# Fitting a nanobody to a VRR-NUC domain protein, substitution by substitution

A tyrosine on one helix stood out on this target, a VRR-NUC domain-containing protein from Acidiphilium sp. All three CDR loops of the starting nanobody gathered around its ring. Every structure and outcome here was computed, with predicted interfaces rather than assays deciding how each candidate fared.

Target sequence: MGAKSPGVTRPKGKPKRVARPAVAPEADVLAETMLALSRIGALVMRNNSGALRDAQGRLVRFGMKGSADIIACYQGRFVAVECKQQGKRPSPDQVRYAVAVRNAEGIYVVVRSKEDAEYLASYLVATRPSLL

Starting nanobody: QVQLVESGGGLVQTGDSLRLSCAASGRTFRLFYMGWFRQAPGKERELVAAINTIVEKTYYADFAKGRFTISRDNAKNMLYLRMSSLKPEDTAVYYCAASTDLSFSDRPEYWDYWGQGTQVTVSS

A model of the two together, with the target as the first chain:
């Protein structure tokens, strides 16, 4: 009388897929932004800044306080990019830096995702200065 | 640096349509988003709709989907909100807003420039 088939067992050998987090780390955003800018032909540099204590406990600063994570040049325009996690705002030092960049007629933006990085690239291409 | 001036508000009846306009002037070249927020008495300011200024991607609050349409005339620096099938709960002051932030946000504190608002009143 009717065989049941619930006992057919396959080898368990395939790993489960691991869901990615919904929020990208700042390092992933930084890498995506550098790639997007490089693809349009910008000169792109990672910009490091911070502070460390030396062996004597003295504070040693490097880079400009509040400066952006990425510095780029695109067709003669200075472009500073701060990479932040979603929902994070620039620090007061970063706001002061942003104002300084904009007063010098540079471009300062915050990116929080790959979509933002791609929008930045599209913005720069769409707003290219005319060649003289 | 950027000035935003709304117009087109008024008193209408349930089921009516209304178009709001926002004129932008000044240093508008750094605006990544323009949008509409609203504030009803006793409530917090909330996003209605927004538009990306370069690729013109649109964003709508759930209550606006299917009833409201945001659009922009780049040549005139105008932003529009066409509202149809209006309901009494749509009664609010409507604000034009703009953002210099490349990231989209529906939170008012991320928006840099604001108009003074235009009243929309929808009667029963």
């Amino acid at each position: 009388m009717g065989a049941k088939s619930p006992g057919v067992t396959r080898p368990k050998g395939k790993p489960k897929r691991v869901a990615r987090p919904a929020v990208a780390p700042e390092a992933d955003v930084l890498a995506e932004t550098m790639l997007a800018l490089s693809r349009i032909g910008a000169l792109v540099m990672r910009n490091n800044s911070g502070a460390l204590r030396d062996a004597q406990g003295r504070l040693v600063r490097f880079g400009m306080k509040g400066s952006a994570d990425i510095i780029a040049c695109y067709q003669g325009r200075f472009v500073a990019v701060e990479c932040k996690q979603q929902g994070k705002r620039p620090s007061p030092d970063q706001v002061r830096y942003a104002v300084a960049v904009r007063n010098a007629e540079g471009i300062y933006v915050v990116v929080r995702s790959k979509e933002d990085a791609e929008y930045l690239a599209s913005y720069l291409v769409a707003t290219r200065p005319s060649l003289l | 640096q950027v000035q935003l001036v709304e117009s087109g508000g008024g008193l209408v009846q349930t089921g009516d349509s209304l178009r709001l306009s926002c004129a932008a002037s000044g240093r508008t070249f750094r605006l990544f988003y323009m949008g509409w927020f609203r504030q009803a008495p006793g409530k917090e300011r909330e996003l209605v709709a927004a538009i990306n200024t370069i690729v013109e991607k649109t964003y709508y609050a759930d209550f606006a989907k299917g009833r409201f349409t945001i659009s922009r005339d780049n040549a005139k620096n105008m932003l529009y909100l066409r509202m149809s099938s209006l309901k009494p709960e749509d009664t609010a002051v409507y604000y034009c807003a703009a953002s210099t932030d490349l990231s989209f946000s529906d939170r008012p504190e991320y928006w840099d420039y604001w108009g003074q608002g235009t009243q929309v009143t929808v009667s029963s």

Numbering runs sequentially along each chain, without an antibody scheme. That tyrosine was the target's Tyr119, with Tyr123 a helical turn away and a strand running from Tyr108 to Val111 nearby. Each candidate was built on the current lead and compared with it.

## F32P and L102M

As a result of F32P and L102M, predicted affinity increased. In CDR3, Leu102 had rested against the target's Asp116, Tyr119 and Leu120. Methionine kept those contacts, reached Val109, Val110, Val111 and Tyr123, and formed a backbone-to-backbone hydrogen bond with Val110. Its long, flexible side chain plausibly suited the greasy space between strand and helix.

In CDR1, Pro32 gave up phenylalanine's contact with the target's Val109 but stayed against both helix tyrosines. This candidate could not apportion the credit, and both substitutions were carried forward.

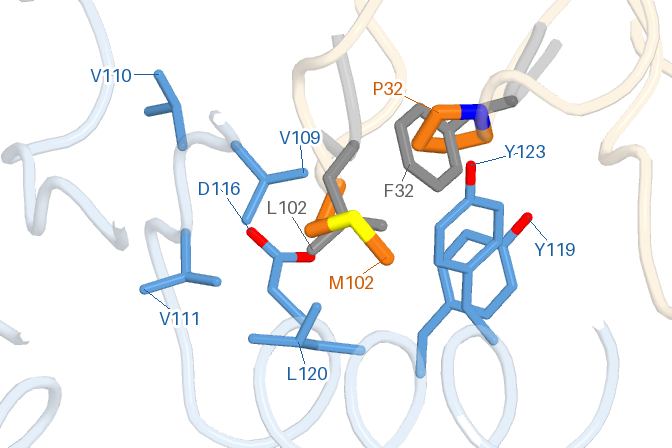
L102M and F32P beside the target's Val109 to Val111, Tyr119 and Tyr123, with old side chains gray, new ones orange and target residues blue. Throughout, dashed lines are the polar contacts of just the one model drawn; the text goes by what most predictions agree on, which may be fewer bonds.

## R30Y and Y110W

For the binder in complex with the target, R30Y with Y110W was predicted to reduce affinity. Tyr30 in CDR1 found the target's Arg77, Ile107 and Tyr123, but lost arginine's hydrogen bond to the Ala126 backbone. In CDR3, Trp110 covered the same target residues as tyrosine (Gly87, Arg89 and Arg112) without the hydrogen bond to the Gly87 backbone. Either lost bond may have mattered, and the lead stayed as it was.

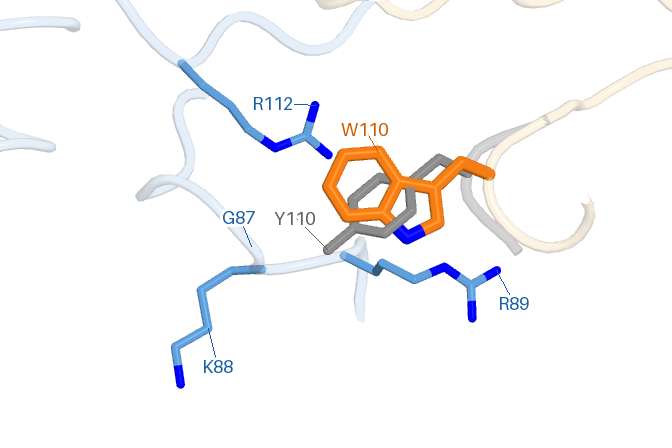
Y110W next to the target's Gly87, Lys88, Arg89 and Arg112.

## T100Y and Y113E

The T100Y and Y113E substitutions, both in CDR3, enhanced modelled affinity. Thr100 had hydrogen-bonded to the target's Arg102. Tyrosine gave up that bond but spread across Arg102, Tyr108, Val109 and Val110, keeping the backbone pairing with Val110. Glu113 only grazed the arginine that Tyr113 had bonded to. Broader coverage of the strand was a plausible explanation, though neither change was tested alone. Both joined the lead.

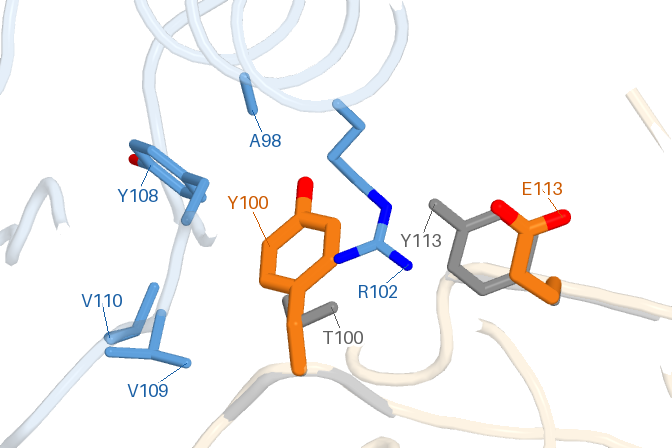
T100Y and Y113E near the target's Arg102 and Tyr108 to Val110.

## R27S and R30E

Next came R27S with R30E, a pair predicted to hurt binding. Arg27 in CDR1 had lain against the target's Glu105, whereas serine just brushed Arg102. Glu30 preserved the backbone hydrogen bond to the target's Tyr123. The binder shifted, however, and its Tyr100 and Met102 stopped packing against the target's Val110. Making CDR1 more negative may have disturbed its seating. Neither substitution was kept.

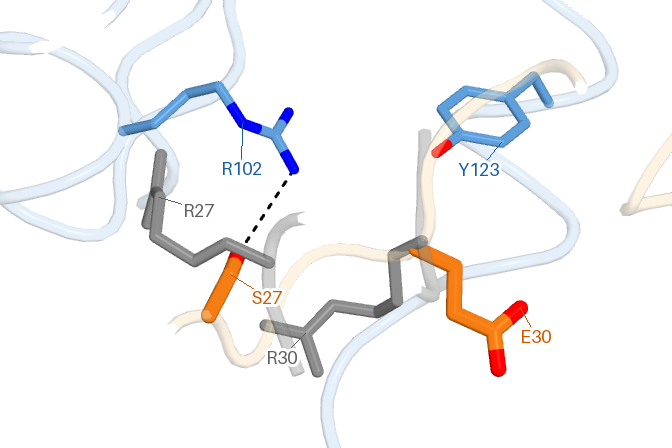
R27S and R30E with the target's Arg102 and Tyr123, the old binder overlaid on the new pose.

## I54V and W111Y

The model said I54V with W111Y strengthened the interface. In CDR2, the smaller valine touched the same target residues as isoleucine: Tyr119, Tyr123 and Ala126. Neither aromatic side chain at binder position 111 made lasting contact. The binder's Thr53 gained a backbone hydrogen bond to Tyr119, while its Tyr100 slipped off the target's Val110. These small changes did not clearly explain the gain, but the pair became part of the lead.

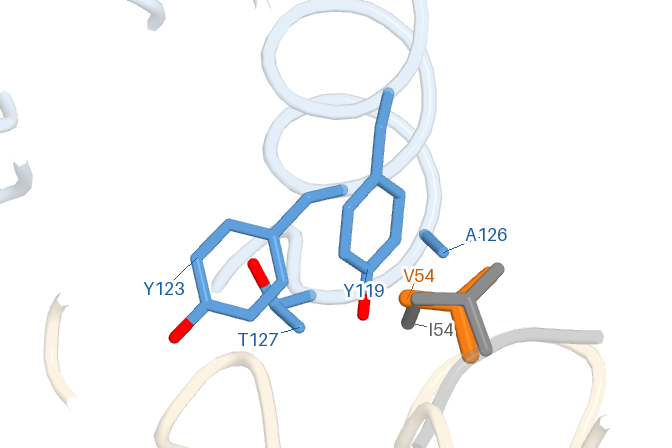
I54V beside the target's Tyr119, Tyr123, Ala126 and Thr127.

## P32T

For the binder carrying P32T, predicted association was disfavored relative to the current lead. Threonine reproduced proline's contacts with the target's Tyr119 and Tyr123. Elsewhere, the binder's Arg30 gained a salt bridge to Glu105, but its Tyr100 lost the backbone pairing with Val110 and its Val54 left Ala126. Proline's rigidity may have helped hold the loops in register, and it stayed.

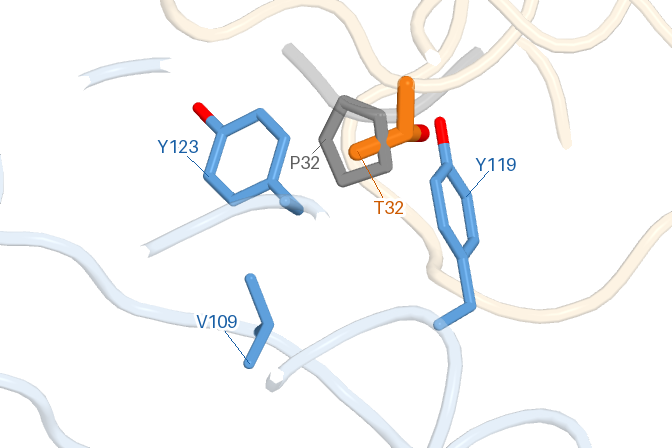
P32T against the target's Val109, Tyr119 and Tyr123.

## Y33P and Y100W

With Y33P and Y100W, computed affinity fell sharply. Tyr33 in CDR1 had leaned on the target's Tyr119, and proline made no consistent contact. The binder's Pro32 and Thr53 also lost their backbone hydrogen bonds to that tyrosine. Trp100 matched the contacts of the residue it replaced, so suspicion fell on the loosened grip around Tyr119, although the pairing left this unproven. Both were discarded.

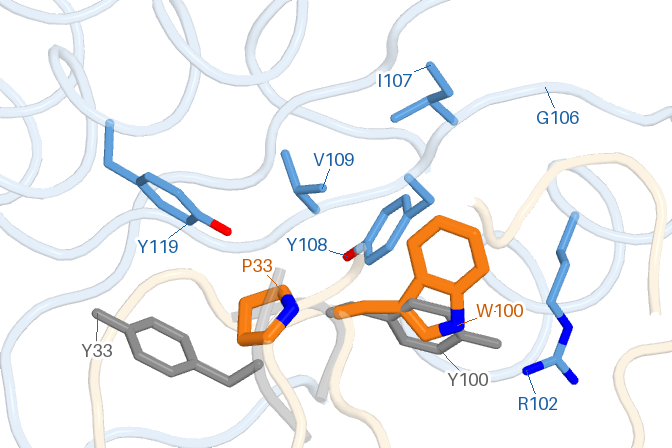
Y100W and Y33P with the target's Arg102, Gly106 to Val109 and Tyr119.

## Y100F and D101G

In the modelled complex, Y100F with D101G was a strongly affinity-reducing change. Phe100 still touched the target's Arg102 but lost Tyr108 and the backbone bond to Val110. Asp101 had formed a salt bridge with the target's Arg112, which glycine could not supply. Escaping the like charge of the target's Asp116 evidently did not compensate. Glycine's flexibility may also have loosened CDR3 from the strand, and the lead was unchanged.

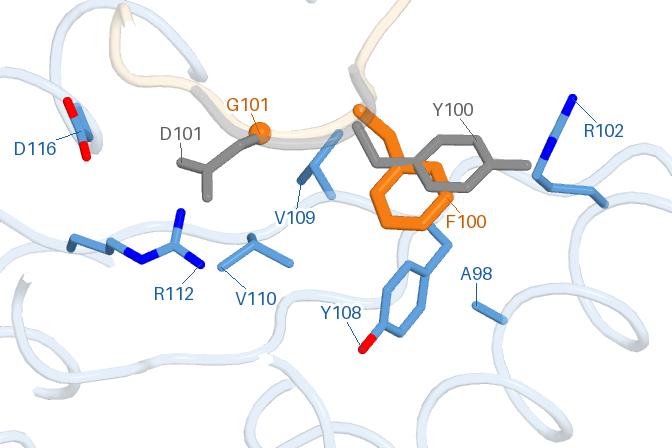
Y100F and D101G near the target's Arg102, Tyr108 to Val110, Arg112 and Asp116.

## D112N

The D112N substitution enhanced predicted affinity. This CDR3 position made no stable target contact as either aspartate or asparagine, so the effect was presumably indirect. The binder's neighboring Glu113 formed a salt bridge with the target's Arg102, and its Tyr100 added packing against Ala98 and Val110. Removing a charge may have let the loop settle differently. Asn112 was carried forward.

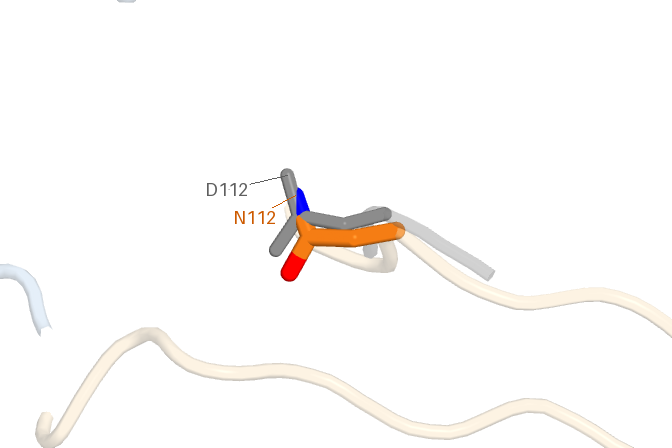
D112N, with no target residue close enough to be drawn.

## R30S

Then there was R30S, which hurt binding in the prediction. Serine retained the backbone hydrogen bond to the target's Tyr123, and no other contact changed, so the contacts offered no explanation. This candidate did isolate a preference for arginine over serine here, and Arg30 remained.

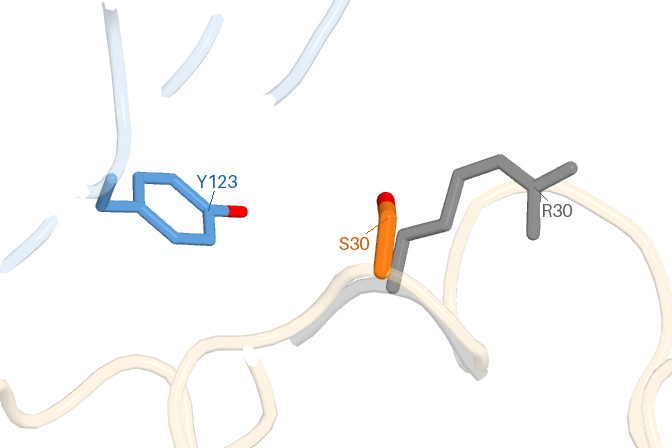
R30S beside the target's Tyr123.

## Y33L and N52Y

According to the model, Y33L with N52Y weakened the interface. Leu33 failed to keep tyrosine's contact with the target's Tyr119. In CDR2, Tyr52 still pressed against that ring but lacked asparagine's hydrogen bond to it. The binder moved, and new contacts with Tyr119 from its Val54 and Val55 apparently fell short of replacing the old ones. Neither change was retained.

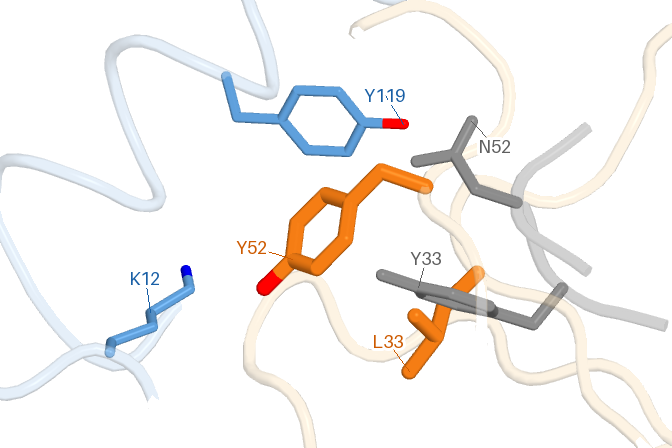
N52Y and Y33L with the target's Lys12 and Tyr119.

## N52P and M102L

For the binder carrying N52P and M102L, computed association was heavily disfavored against the current lead. Pro52 touched the target's Tyr119 but, having no polar side chain, dropped the hydrogen bond. Leu102 lacked methionine's packing on the target's Val110 and Tyr123. The pose changed and the binder's Tyr33 came off Tyr119 as well. The lead stood.

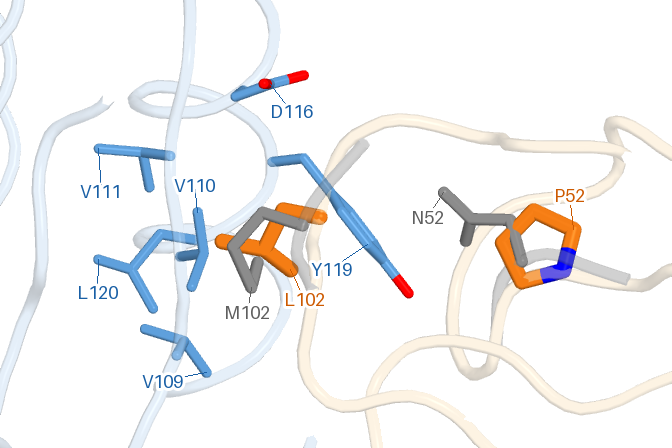
M102L and N52P by the target's Val109 to Val111, Asp116, Tyr119 and Leu120, with the old binder overlaid on the new pose.

## M102L

As a result of M102L alone, predicted affinity decreased. Leucine again kept the backbone bond to the target's Val110 while losing the packing on Val110 and Tyr123, and the binder again shifted, taking Tyr33 away from Tyr119. This supported the idea that methionine's unbranched reach mattered, and Met102 stayed. The milder loss also implied that N52P had added its own cost in the previous candidate.

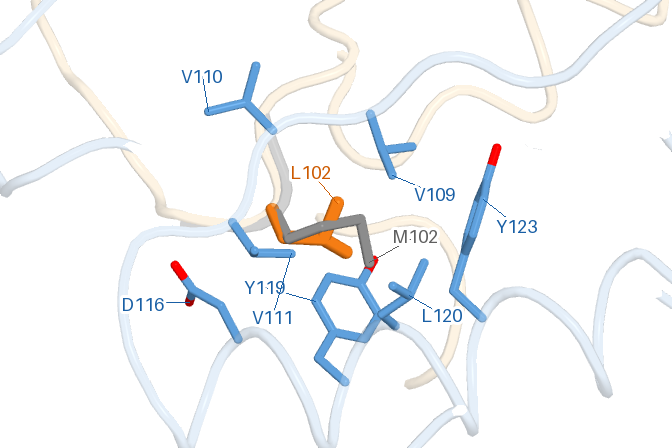
M102L among the target's Val109 to Val111, Asp116, Tyr119, Leu120 and Tyr123.

## R27G and R30Y

For the modelled complex, R27G with R30Y lowered affinity substantially. In this lead, Arg27 hydrogen-bonded to the backbone of the target's Arg102 despite their like charges, and glycine lost that contact entirely. Tyr30 added a contact with the target's Thr127, but the binder repositioned and its Tyr100 lost Ala98, Tyr108 and Val110. As with R27S and R30E, replacing both arginines seemed to unseat CDR3. Both arginines stayed.

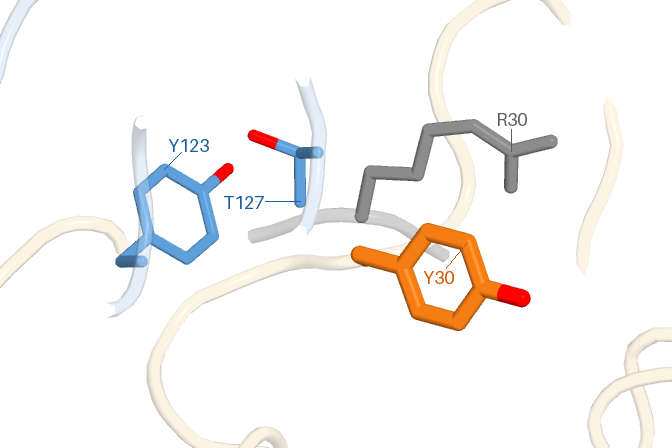
R30Y next to the target's Tyr123 and Thr127.

## S103H

The S103H substitution was roughly neutral for predicted affinity. Ser103 in CDR3 had only skimmed the target's Gln86, Arg112 and Asp116. Histidine packed against them and hydrogen-bonded to Gln86 and Asp116. The cost of pulling these polar groups out of water may have offset the new bonds. The lead kept its serine.

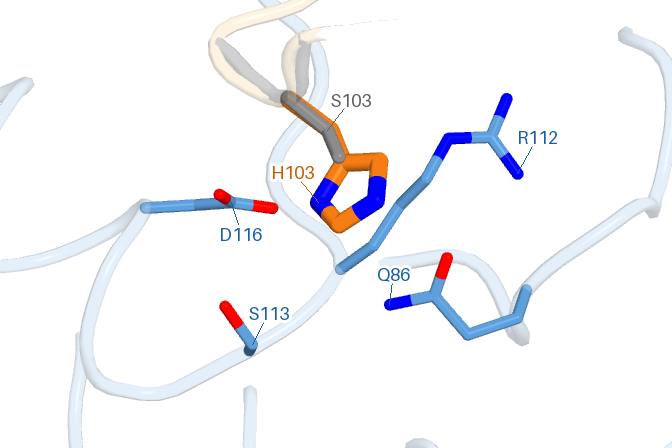
S103H near the target's Gln86, Arg112, Ser113 and Asp116.

## The overall best design

The best design was the D112N candidate, which also carried F32P, I54V, T100Y, L102M, W111Y and Y113E. It was predicted to bind far better than the starting nanobody, with a confidently modelled interface.

Final nanobody: QVQLVESGGGLVQTGDSLRLSCAASGRTFRLPYMGWFRQAPGKERELVAAINTVVEKTYYADFAKGRFTISRDNAKNMLYLRMSSLKPEDTAVYYCAASYDMSFSDRPEYYNEWGQGTQVTVSS

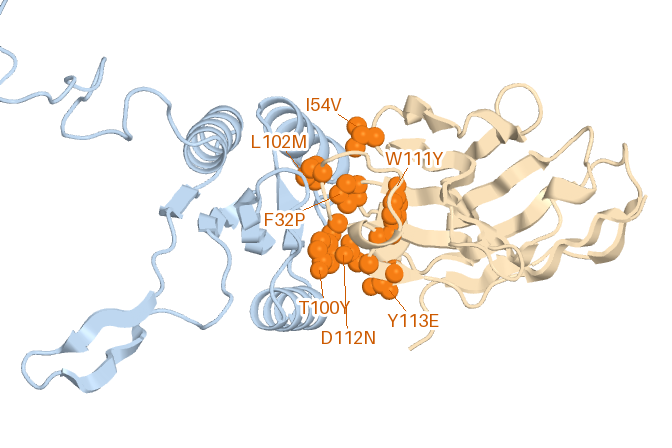
The whole final complex, with the target pale blue, the binder pale orange and side chains that differ from the start as orange spheres.

## What this target wants from a binder

The predictions favored a binder that gripped helix and strand together. Around the target's Tyr119 and Tyr123, that meant a rigid Pro32, an aromatic Tyr33, a hydrogen-bonding Asn52 and a compact, hydrophobic Val54. Along the strand, it meant a broad Tyr100 and a long, flexible Met102, both pairing their backbones with the target's Val110. Methionine and proline were each preferred in single substitutions, whereas the case for the others rested on paired changes.

At the edges, the favored design set its acidic Asp101 and Glu113 against the target's Arg112 and Arg102, respectively, and bonded its Tyr110 to the Gly87 backbone. Away from the contact surface, neutral asparagine was preferred to aspartate at binder position 112.

The predictions argued against replacing the CDR1 arginines, thinning the contacts around Tyr119, or loosening CDR3 from the strand. Extra polar contacts from binder position 103 brought no clear predicted benefit.